# Shaping a minibinder against ubiquitin specific protease 47

Our target is ubiquitin specific protease 47, possibly just one domain of it: MFLGVEKMKSMSQLAILTRRWRPSEMKLDPFQELVLESNSVDELREKLSEISGIPLEDIEFAKGRGTFPCDISVLDIHQDLDWNPKVSTLNVWPLYICDDGAVIFYRDRTEEVMELTDEQRNELMKKESSRLQKTGHRVTYSPRKEKALKIYLDGAPNKDVAQD

We start from this 92-residue helical minibinder: GALEAFLRFLDELDPEEEMILEAVTDVVDDHPGLYNLAVDHPGDESYLEEFIRLVRQRFEKNYNVRASPRQQRRIERVTSEFIHHARLKRRQ

Structure prediction before any mutation:
């Protein structure tokens, strides 16, 4: 890893993985990549508006918790994330988005939350429980794929004297 | 973008290719210097060729097999694609 390259890369480009949360359908869209040219929350919001067609003033976003893919139940996502953080810069508190691969959920502020009957709620609870509880399936990626993604994102340490 | 392409590469791997990917990442752990040379020097394919050789050896060791010609071609392809994606990331 080049010392100067990491510094310049951090200043010039940031790759974000994003999914649209659709509360009116209780669904998450597939991942899309956004490449930001800065650490600006304004740029993030503008690009989210551009890819979705949602007016800029109606874009709300939240950082996913944990590591990629930051999986979360559709029953929890609307209430459980820190939607619409009050910051102007991505790489400071509370976002701390400093490296590629951060997961951002976004939604349309004006989109109404789907009303669920008891039967619909129970069906979703079972579906989401099964999806999130599967062992050995891709919660996202298998351990093999997760390791490969980490190497892709972080690189391999090339310590010239990688001793102690 | 480059990240989306890499994620698609990961998503499209079948079970045998995941076994190959495990060997790739094992070789990165064991030979990080060679990995970095292969990524940083696309004009000199000798680093990639050596990296591929090590991946094949590690795959054979991991699964106690001798790779068939078909498996050798898949090892070469999956390994080369992994390195290609890493090259694209470092060059933006």
């Amino acid at each position: 890893m080049f010392l100067g390259v990491e510094k310049m890369k951090s200043m010039s480009q940031l790759a974000i993985l994003t999914r649209r949360w659709r509360p009116s359908e209780m669904k998450l869209d597939p991942f899309q990549e956004l490449v930001l040219e800065s650490n600006s929350v304004d740029e993030l919001r503008e690009k989210l508006s551009e890819i979705s067609g949602i007016p800029l003033e109606d874009i709300e976003f939240a950082k996913g918790r944990g590591t990629f893919p930051c999986d979360i139940s559709v029953l929890d996502i609307h209430q459980d994330l820190d939607w619409n953080p009050k910051v102007s810069t991505l790489n400071v508190w509370p976002l701390y988005i400093c490296d590629d691969g951060a997961v951002i959920f976004y939604r349309d502020r004006t989109e109404e939350v789907m009303e669920l009957t008891d039967e619909q709620r129970n069906e979703l609870m079972k579906k989401e429980s099964s999806r999130l509880q599967k062992t050995g399936h891709r919660v996202t990626y298998s351990p093999r794929k997760e390791k490969a993604l980490k190497i892709y994102l972080d690189g391999a340490p090339n310590k010239d004297v990688a001793q102690d | 973008g480059a990240l989306e392409a890499f994620l698609r590469f990961l998503d499209e791997l079948d079970p045998e290719e995941e076994m190959i990917l495990e060997a790739v990442t094992d070789v990165v752990d064991d030979h990080p210097g060679l990995y970095n040379l292969a990524v940083d020097h696309p004009g000199d394919e000798s680093y990639l060729e050596e990296f591929i050789r090590l991946v094949r050896q590690r795959f054979e060791k991991n699964y106690n097999v001798r790779a068939s010609p078909r498996q050798q071609r898949r090892i070469e392809r999956v390994t080369s694609e992994f390195i290609h994606h890493a090259r694209l990331k470092r060059r933006q």

The site centres on a target helix carrying basic R144, K145 and K147 and nonpolar or aromatic A148, L149, I151 and Y152, with strands and loops around it. Every structure and outcome we discuss is computed, and none is measured. Each step mutates the best binder so far, which we call the parent.

## Helix 1 and the target's Y152

Step 1 combines A2->V, E4->Q and F6->W, and is predicted to diminish binding. In the parent, the binder's A2 backbone hydrogen-bonds to target E33 and Y152, E4 grazes E33, and F6 rests against A148, L149 and Y152. The variant has no reliable pose, so we cannot see what gives way.

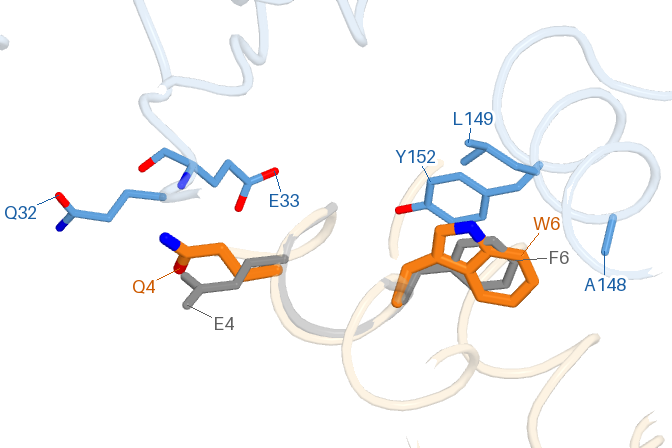
F6->W and E4->Q laid onto the parent's pose near target E33, A148, L149 and Y152, with old side chains gray, new ones orange and the target blue. Dashes in these pictures mark polar contacts in a single prediction; the text goes by what most predictions agree on, which may be fewer bonds.

In step 2, L3->I, D29->H and D40->E leave predicted binding about unchanged, and we keep the parent. The pose shifts: I3 retains target Y152 but loses L17 and E33, while H29 trades a salt bridge with K147 for packing against I151 and P157. Binder V28 gains target A156, and position 40 stays off the interface. Gains may offset losses.

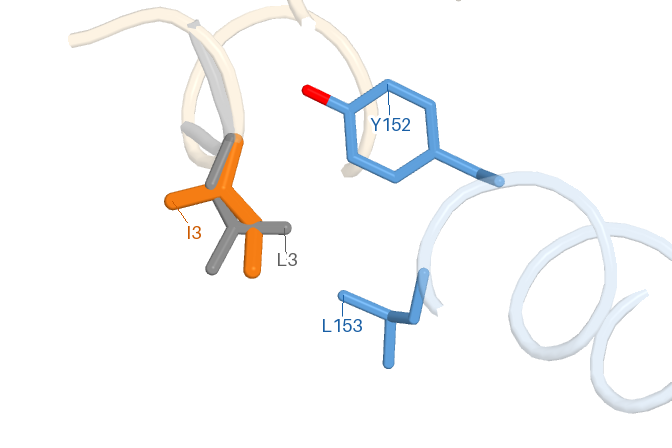
L3->I beside target Y152 and L153, with the old binder laid onto the new pose.

Step 3 brings A2->V, F6->W and H41->R, which are predicted to diminish binding. Binder H41 has no stable contact to lose, and the variant's placement is uncertain. Suspicion falls on the pair shared with step 1, though neither is tested alone.

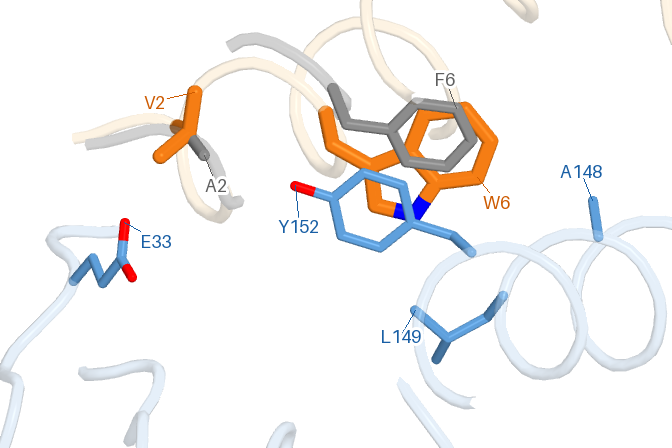
F6->W and A2->V near target E33, A148, L149 and Y152.

With A2->P, L3->E and D29->E, step 4 has little predicted effect, so the parent stays. In a shifted pose, P2 keeps only the backbone bond to target Y152, and charged E3 gives up leucine's packing. E29 preserves the K147 salt bridge and adds packing, and binder V28 again reaches A156, perhaps compensating.

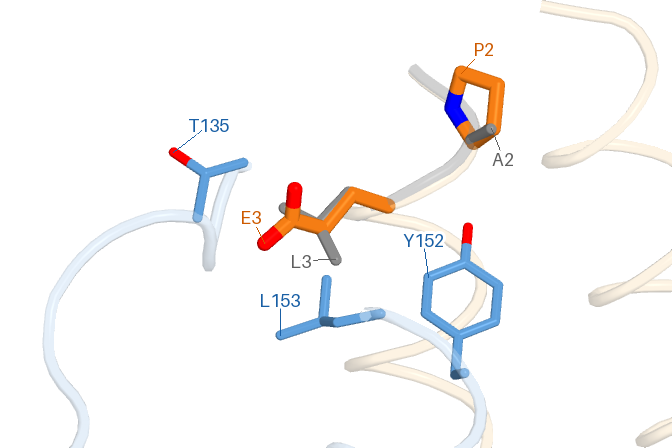
L3->E and A2->P near target Y152 and L153, with the old binder laid onto the new pose.

Step 5, L3->M, D11->E and L21->K, is predicted to diminish binding. The parent's L3 touches target L17 and Y152, D11 hydrogen-bonds to Y141, and L21 lies against K145 and A148. No dependable pose emerges, but a lysine facing K145 could bring repulsion.

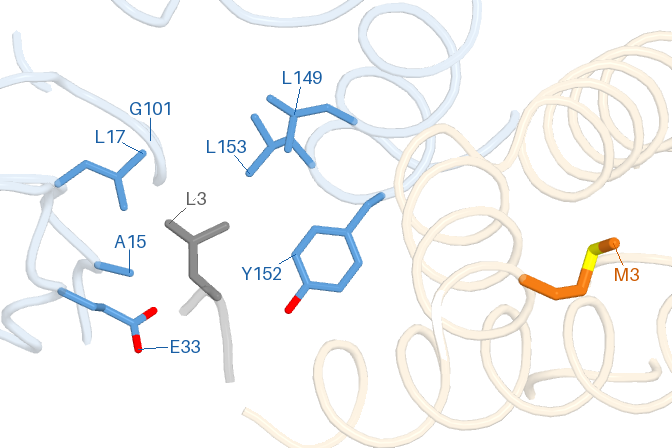
L3->M laid onto the parent's pose near target L17, E33, L149 and Y152.

For step 6 we have A2->V, F6->W and A86->M, predicted to boost binding greatly, and this becomes the parent. W6 covers the same target residues as phenylalanine, while V2 loses its hydrogen bonds. Where A86 merely brushed Y152, the longer, flexible M86 packs against both I151 and Y152.

The pose shifts too. Binder L3 gains target F31 and Q32, L7 exchanges Y141 and L149 for F31, and Y35 leaves I151. Comparison with steps 1 and 3 suggests that methionine matters, although it may need its partners.

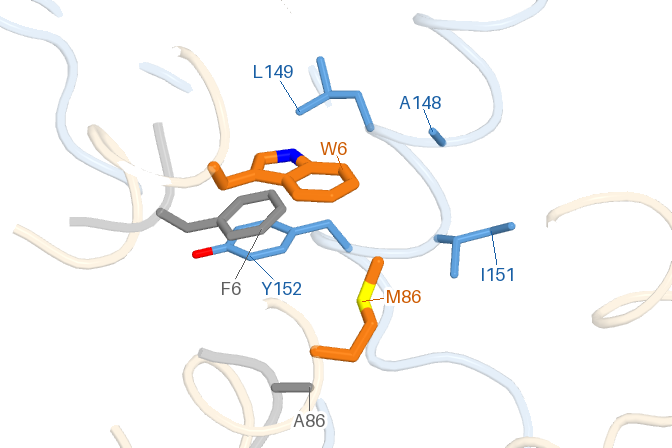
F6->W and A86->M around target A148, L149, I151 and Y152.

## Around the target's R144, F31 and R138

Step 7 makes E22->Q, L37->M and F82->H, and is predicted to diminish binding sharply. Binder L37 and F82 touch the target only lightly, but E22 forms a salt bridge with R144. Neutral glutamine cannot supply that charge, a plausible cost, though we have no trustworthy pose to check.

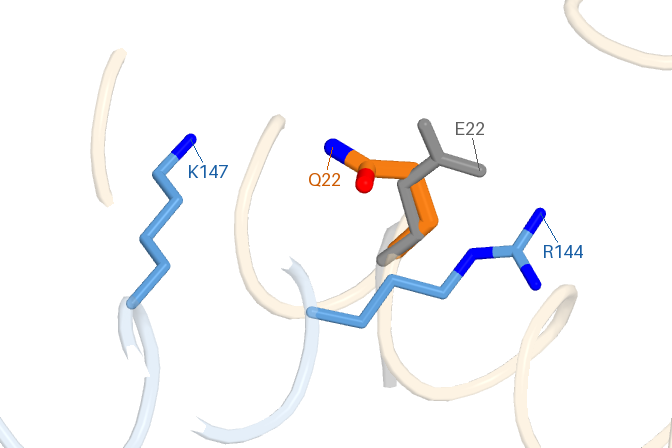
E22->Q laid onto the parent's pose beside target R144 and K147.

Together, E4->Q, V27->A and H41->R in step 8 are predicted to boost binding, and we carry them forward. None of these positions had a stable contact. Now Q4 hydrogen-bonds to the backbone of target F31, and R41 to that of M1, as suits side chains that donate hydrogen bonds. A27 stays clear, while binder F82 settles against I151. Notice that Q4 and R41 each appeared earlier in variants that fared worse: context seems to matter.

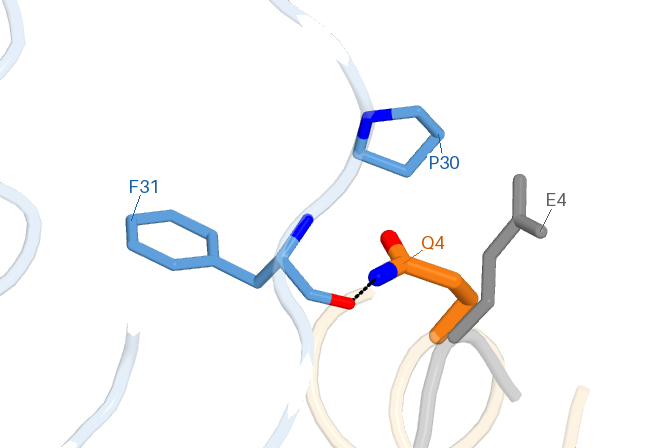
E4->Q beside target P30 and F31.

Step 9 tries D11->S, Y63->N and F82->I, with a large predicted drop in binding. The parent's D11 makes a salt bridge with target R138 and hydrogen-bonds to Y141, Y63 hydrogen-bonds to R144, and F82 meets I151. The pose is unresolved, but the smaller replacements may fall short of these partners, and serine lacks the charge.

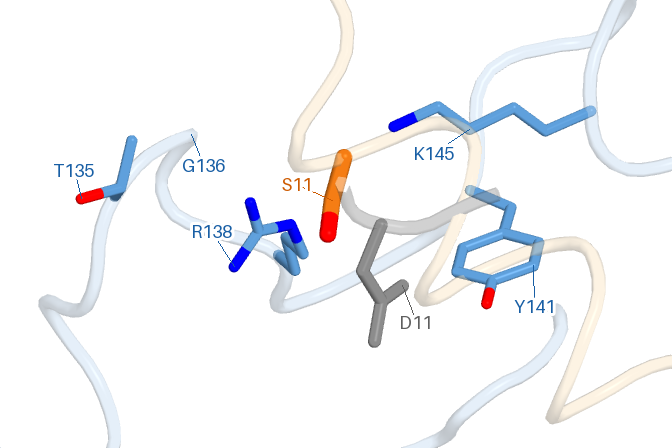
D11->S laid onto the parent's pose near target R138, Y141 and K145.

## Along the target helix and its flanking loops

T25->L, N36->L and K89->V, our step 10, are predicted to diminish binding severely. Binder T25 nestles against target K147, A148 and I151, and N36 skims M8. K89 pairs with E33 and hydrogen-bonds to the backbone of Y152 and G155. Valine's side chain can do neither, and leucine might crowd position 25, but without a credible pose this remains inference.

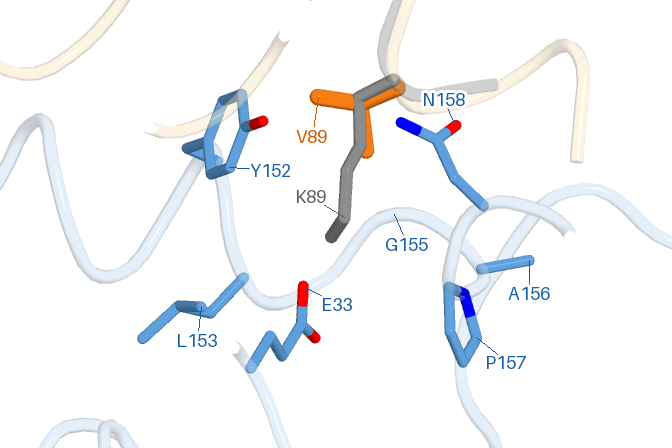
K89->V laid onto the parent's pose near target E33, Y152 and G155.

In step 11, L7->S, E18->Q and V28->N are predicted to diminish binding greatly. S7 keeps target F68 but loses F31, and N28 hardly reaches I151, which valine packed against. Q18 still lies along K145, without the salt bridge or the hydrogen bond to S142. Binder F82 and K89 also lose packing. Both nonpolar contact and charge pairing appear to suffer.

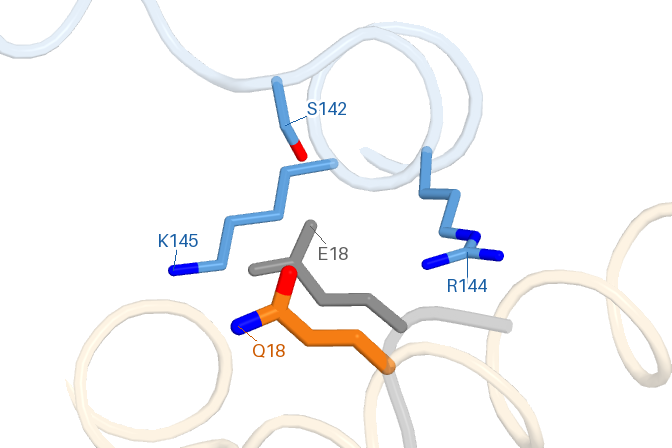
E18->Q beside target S142, R144 and K145.

Step 12 introduces W6->F, L37->R and R41->N, and predicted binding falls steeply. The smaller ring may cover target A148, L149 and Y152 less well, and asparagine may not reach M1. Binder L37 has no contact to lose, and the variant cannot be placed reliably.

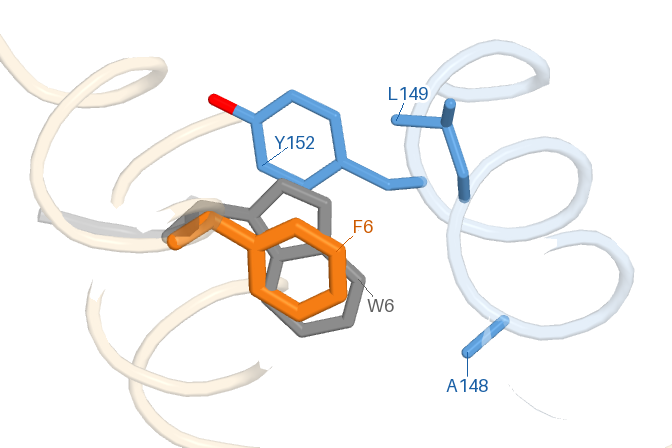
W6->F laid onto the parent's pose against target A148, L149 and Y152.

Step 13, with D11->E, E12->A and E18->Q, is predicted to diminish binding. E11 keeps its charge yet loses target R138 and Y141, only brushing K145, so length seems to count here. A12 gives up a faint touch on R138, and Q18 again lacks glutamate's bonds to S142 and K145.

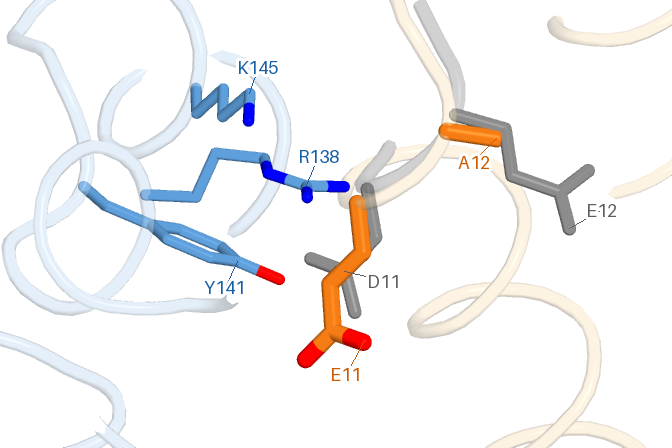
D11->E and E12->A near target R138, Y141 and K145.

## Helices 5 and 1 on the nonpolar face

Step 14 combines F82->I, L88->Q and R90->D, predicted to diminish binding substantially. In the parent, F82 contacts target I151, R90 lies against K7, and L88 is off the interface. No clear pose results. Every variant replacing F82 has fared much worse, hinting that its ring matters, but other mutations always come along.

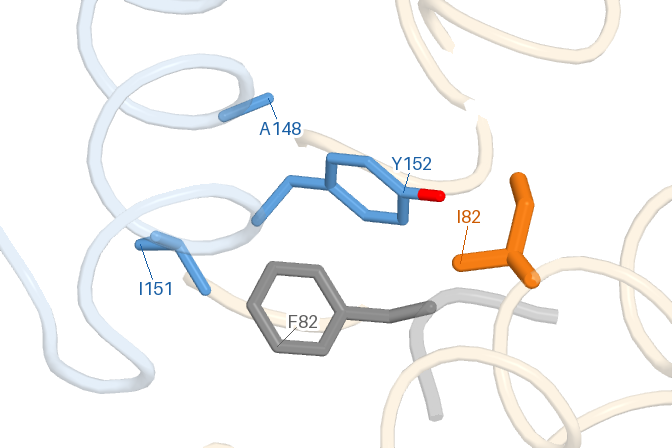
F82->I near target A148, I151 and Y152.

W6->F, D11->E and P69->E in step 15 are predicted to diminish binding heavily. F6 touches the same target residues as tryptophan, E11 holds Y141 but loses R138, and position 69 stays out of contact. As the pose shifts, binder L3 gains a backbone bond to Y152 and L7 regains Y141, but F82 slides from I151 to A148 and K89 lets go of G155. The lost salt bridge and the shift may both contribute.

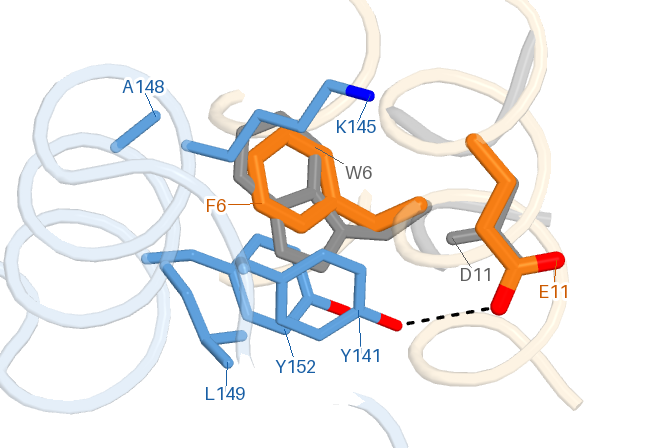
W6->F and D11->E near target Y141, A148, L149 and Y152, with the old binder laid onto the new pose.

For step 16, W6->Q, L7->M and N36->W, a major loss of binding is predicted. Polar glutamine seems a poor substitute for tryptophan over target A148, L149 and Y152. Methionine also alters the side chain facing F31 and F68, and tryptophan adds bulk near M8. With the pose uncertain, we cannot separate these effects.

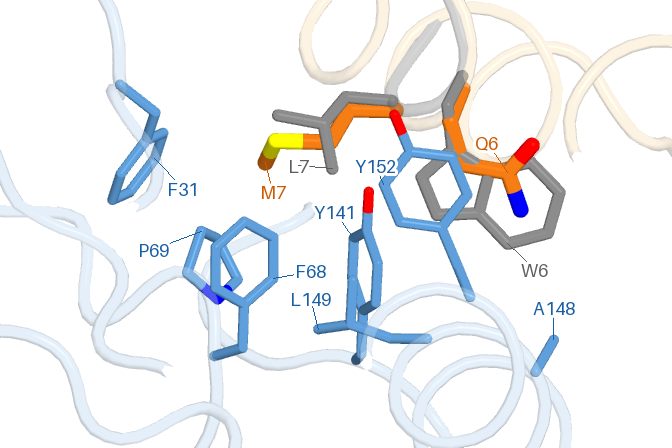
L7->M and W6->Q laid onto the parent's pose near target F31, F68, L149 and Y152.

Step 17 makes Q4->M, E18->H and R91->V, and is predicted to diminish binding strongly. Binder R91 has no stable contact, but methionine lacks the amide Q4 offers target F31, and histidine lacks the negative charge E18 offers K145. These are likely costs, though no firm pose confirms them.

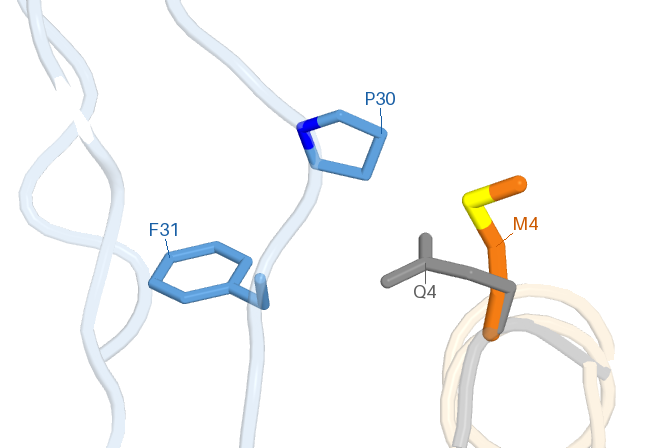
Q4->M laid onto the parent's pose beside target P30 and F31.

## What this target wants

Our best design comes from step 8 and carries A2->V, E4->Q, F6->W, V27->A, H41->R and A86->M. Its interface is modelled with confidence, and it is predicted to bind far better than the start: GVLQAWLRFLDELDPEEEMILEAVTDAVDDHPGLYNLAVDRPGDESYLEEFIRLVRQRFEKNYNVRASPRQQRRIERVTSEFIHHMRLKRRQ

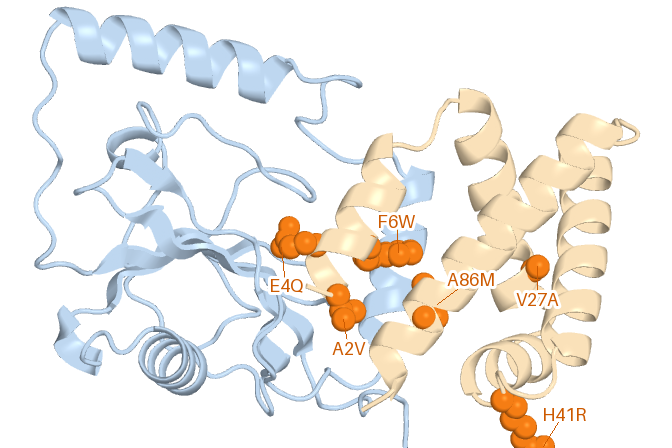
The final complex, with the target pale blue, the binder pale orange and side chains that differ from the start as orange spheres.

The predictions favor a nonpolar centre. Binder W6, M86, F82 and V28 cover the target's A148, L149, I151 and Y152, with L21 and T25 alongside, while L3 and L7 meet F31. Tryptophan at 6 is favored only in the company of M86.

Around that centre, they favor acids facing the target's basic residues: D11 for R138, E18 for K145, E22 for R144, and D26 and D29 for K147, though position 29 tolerates change in the starting design. At the edges, they favor hydrogen-bond donors: Q4 and R41 for the target backbone, and K89 for both backbone and E33.

They disfavor neutralizing the acids at 11, 18 and 22, lengthening D11, replacing F82, or putting polar side chains at 6, 7, 21 and 28. Since the mutations always come in groups, each of these preferences is an inference.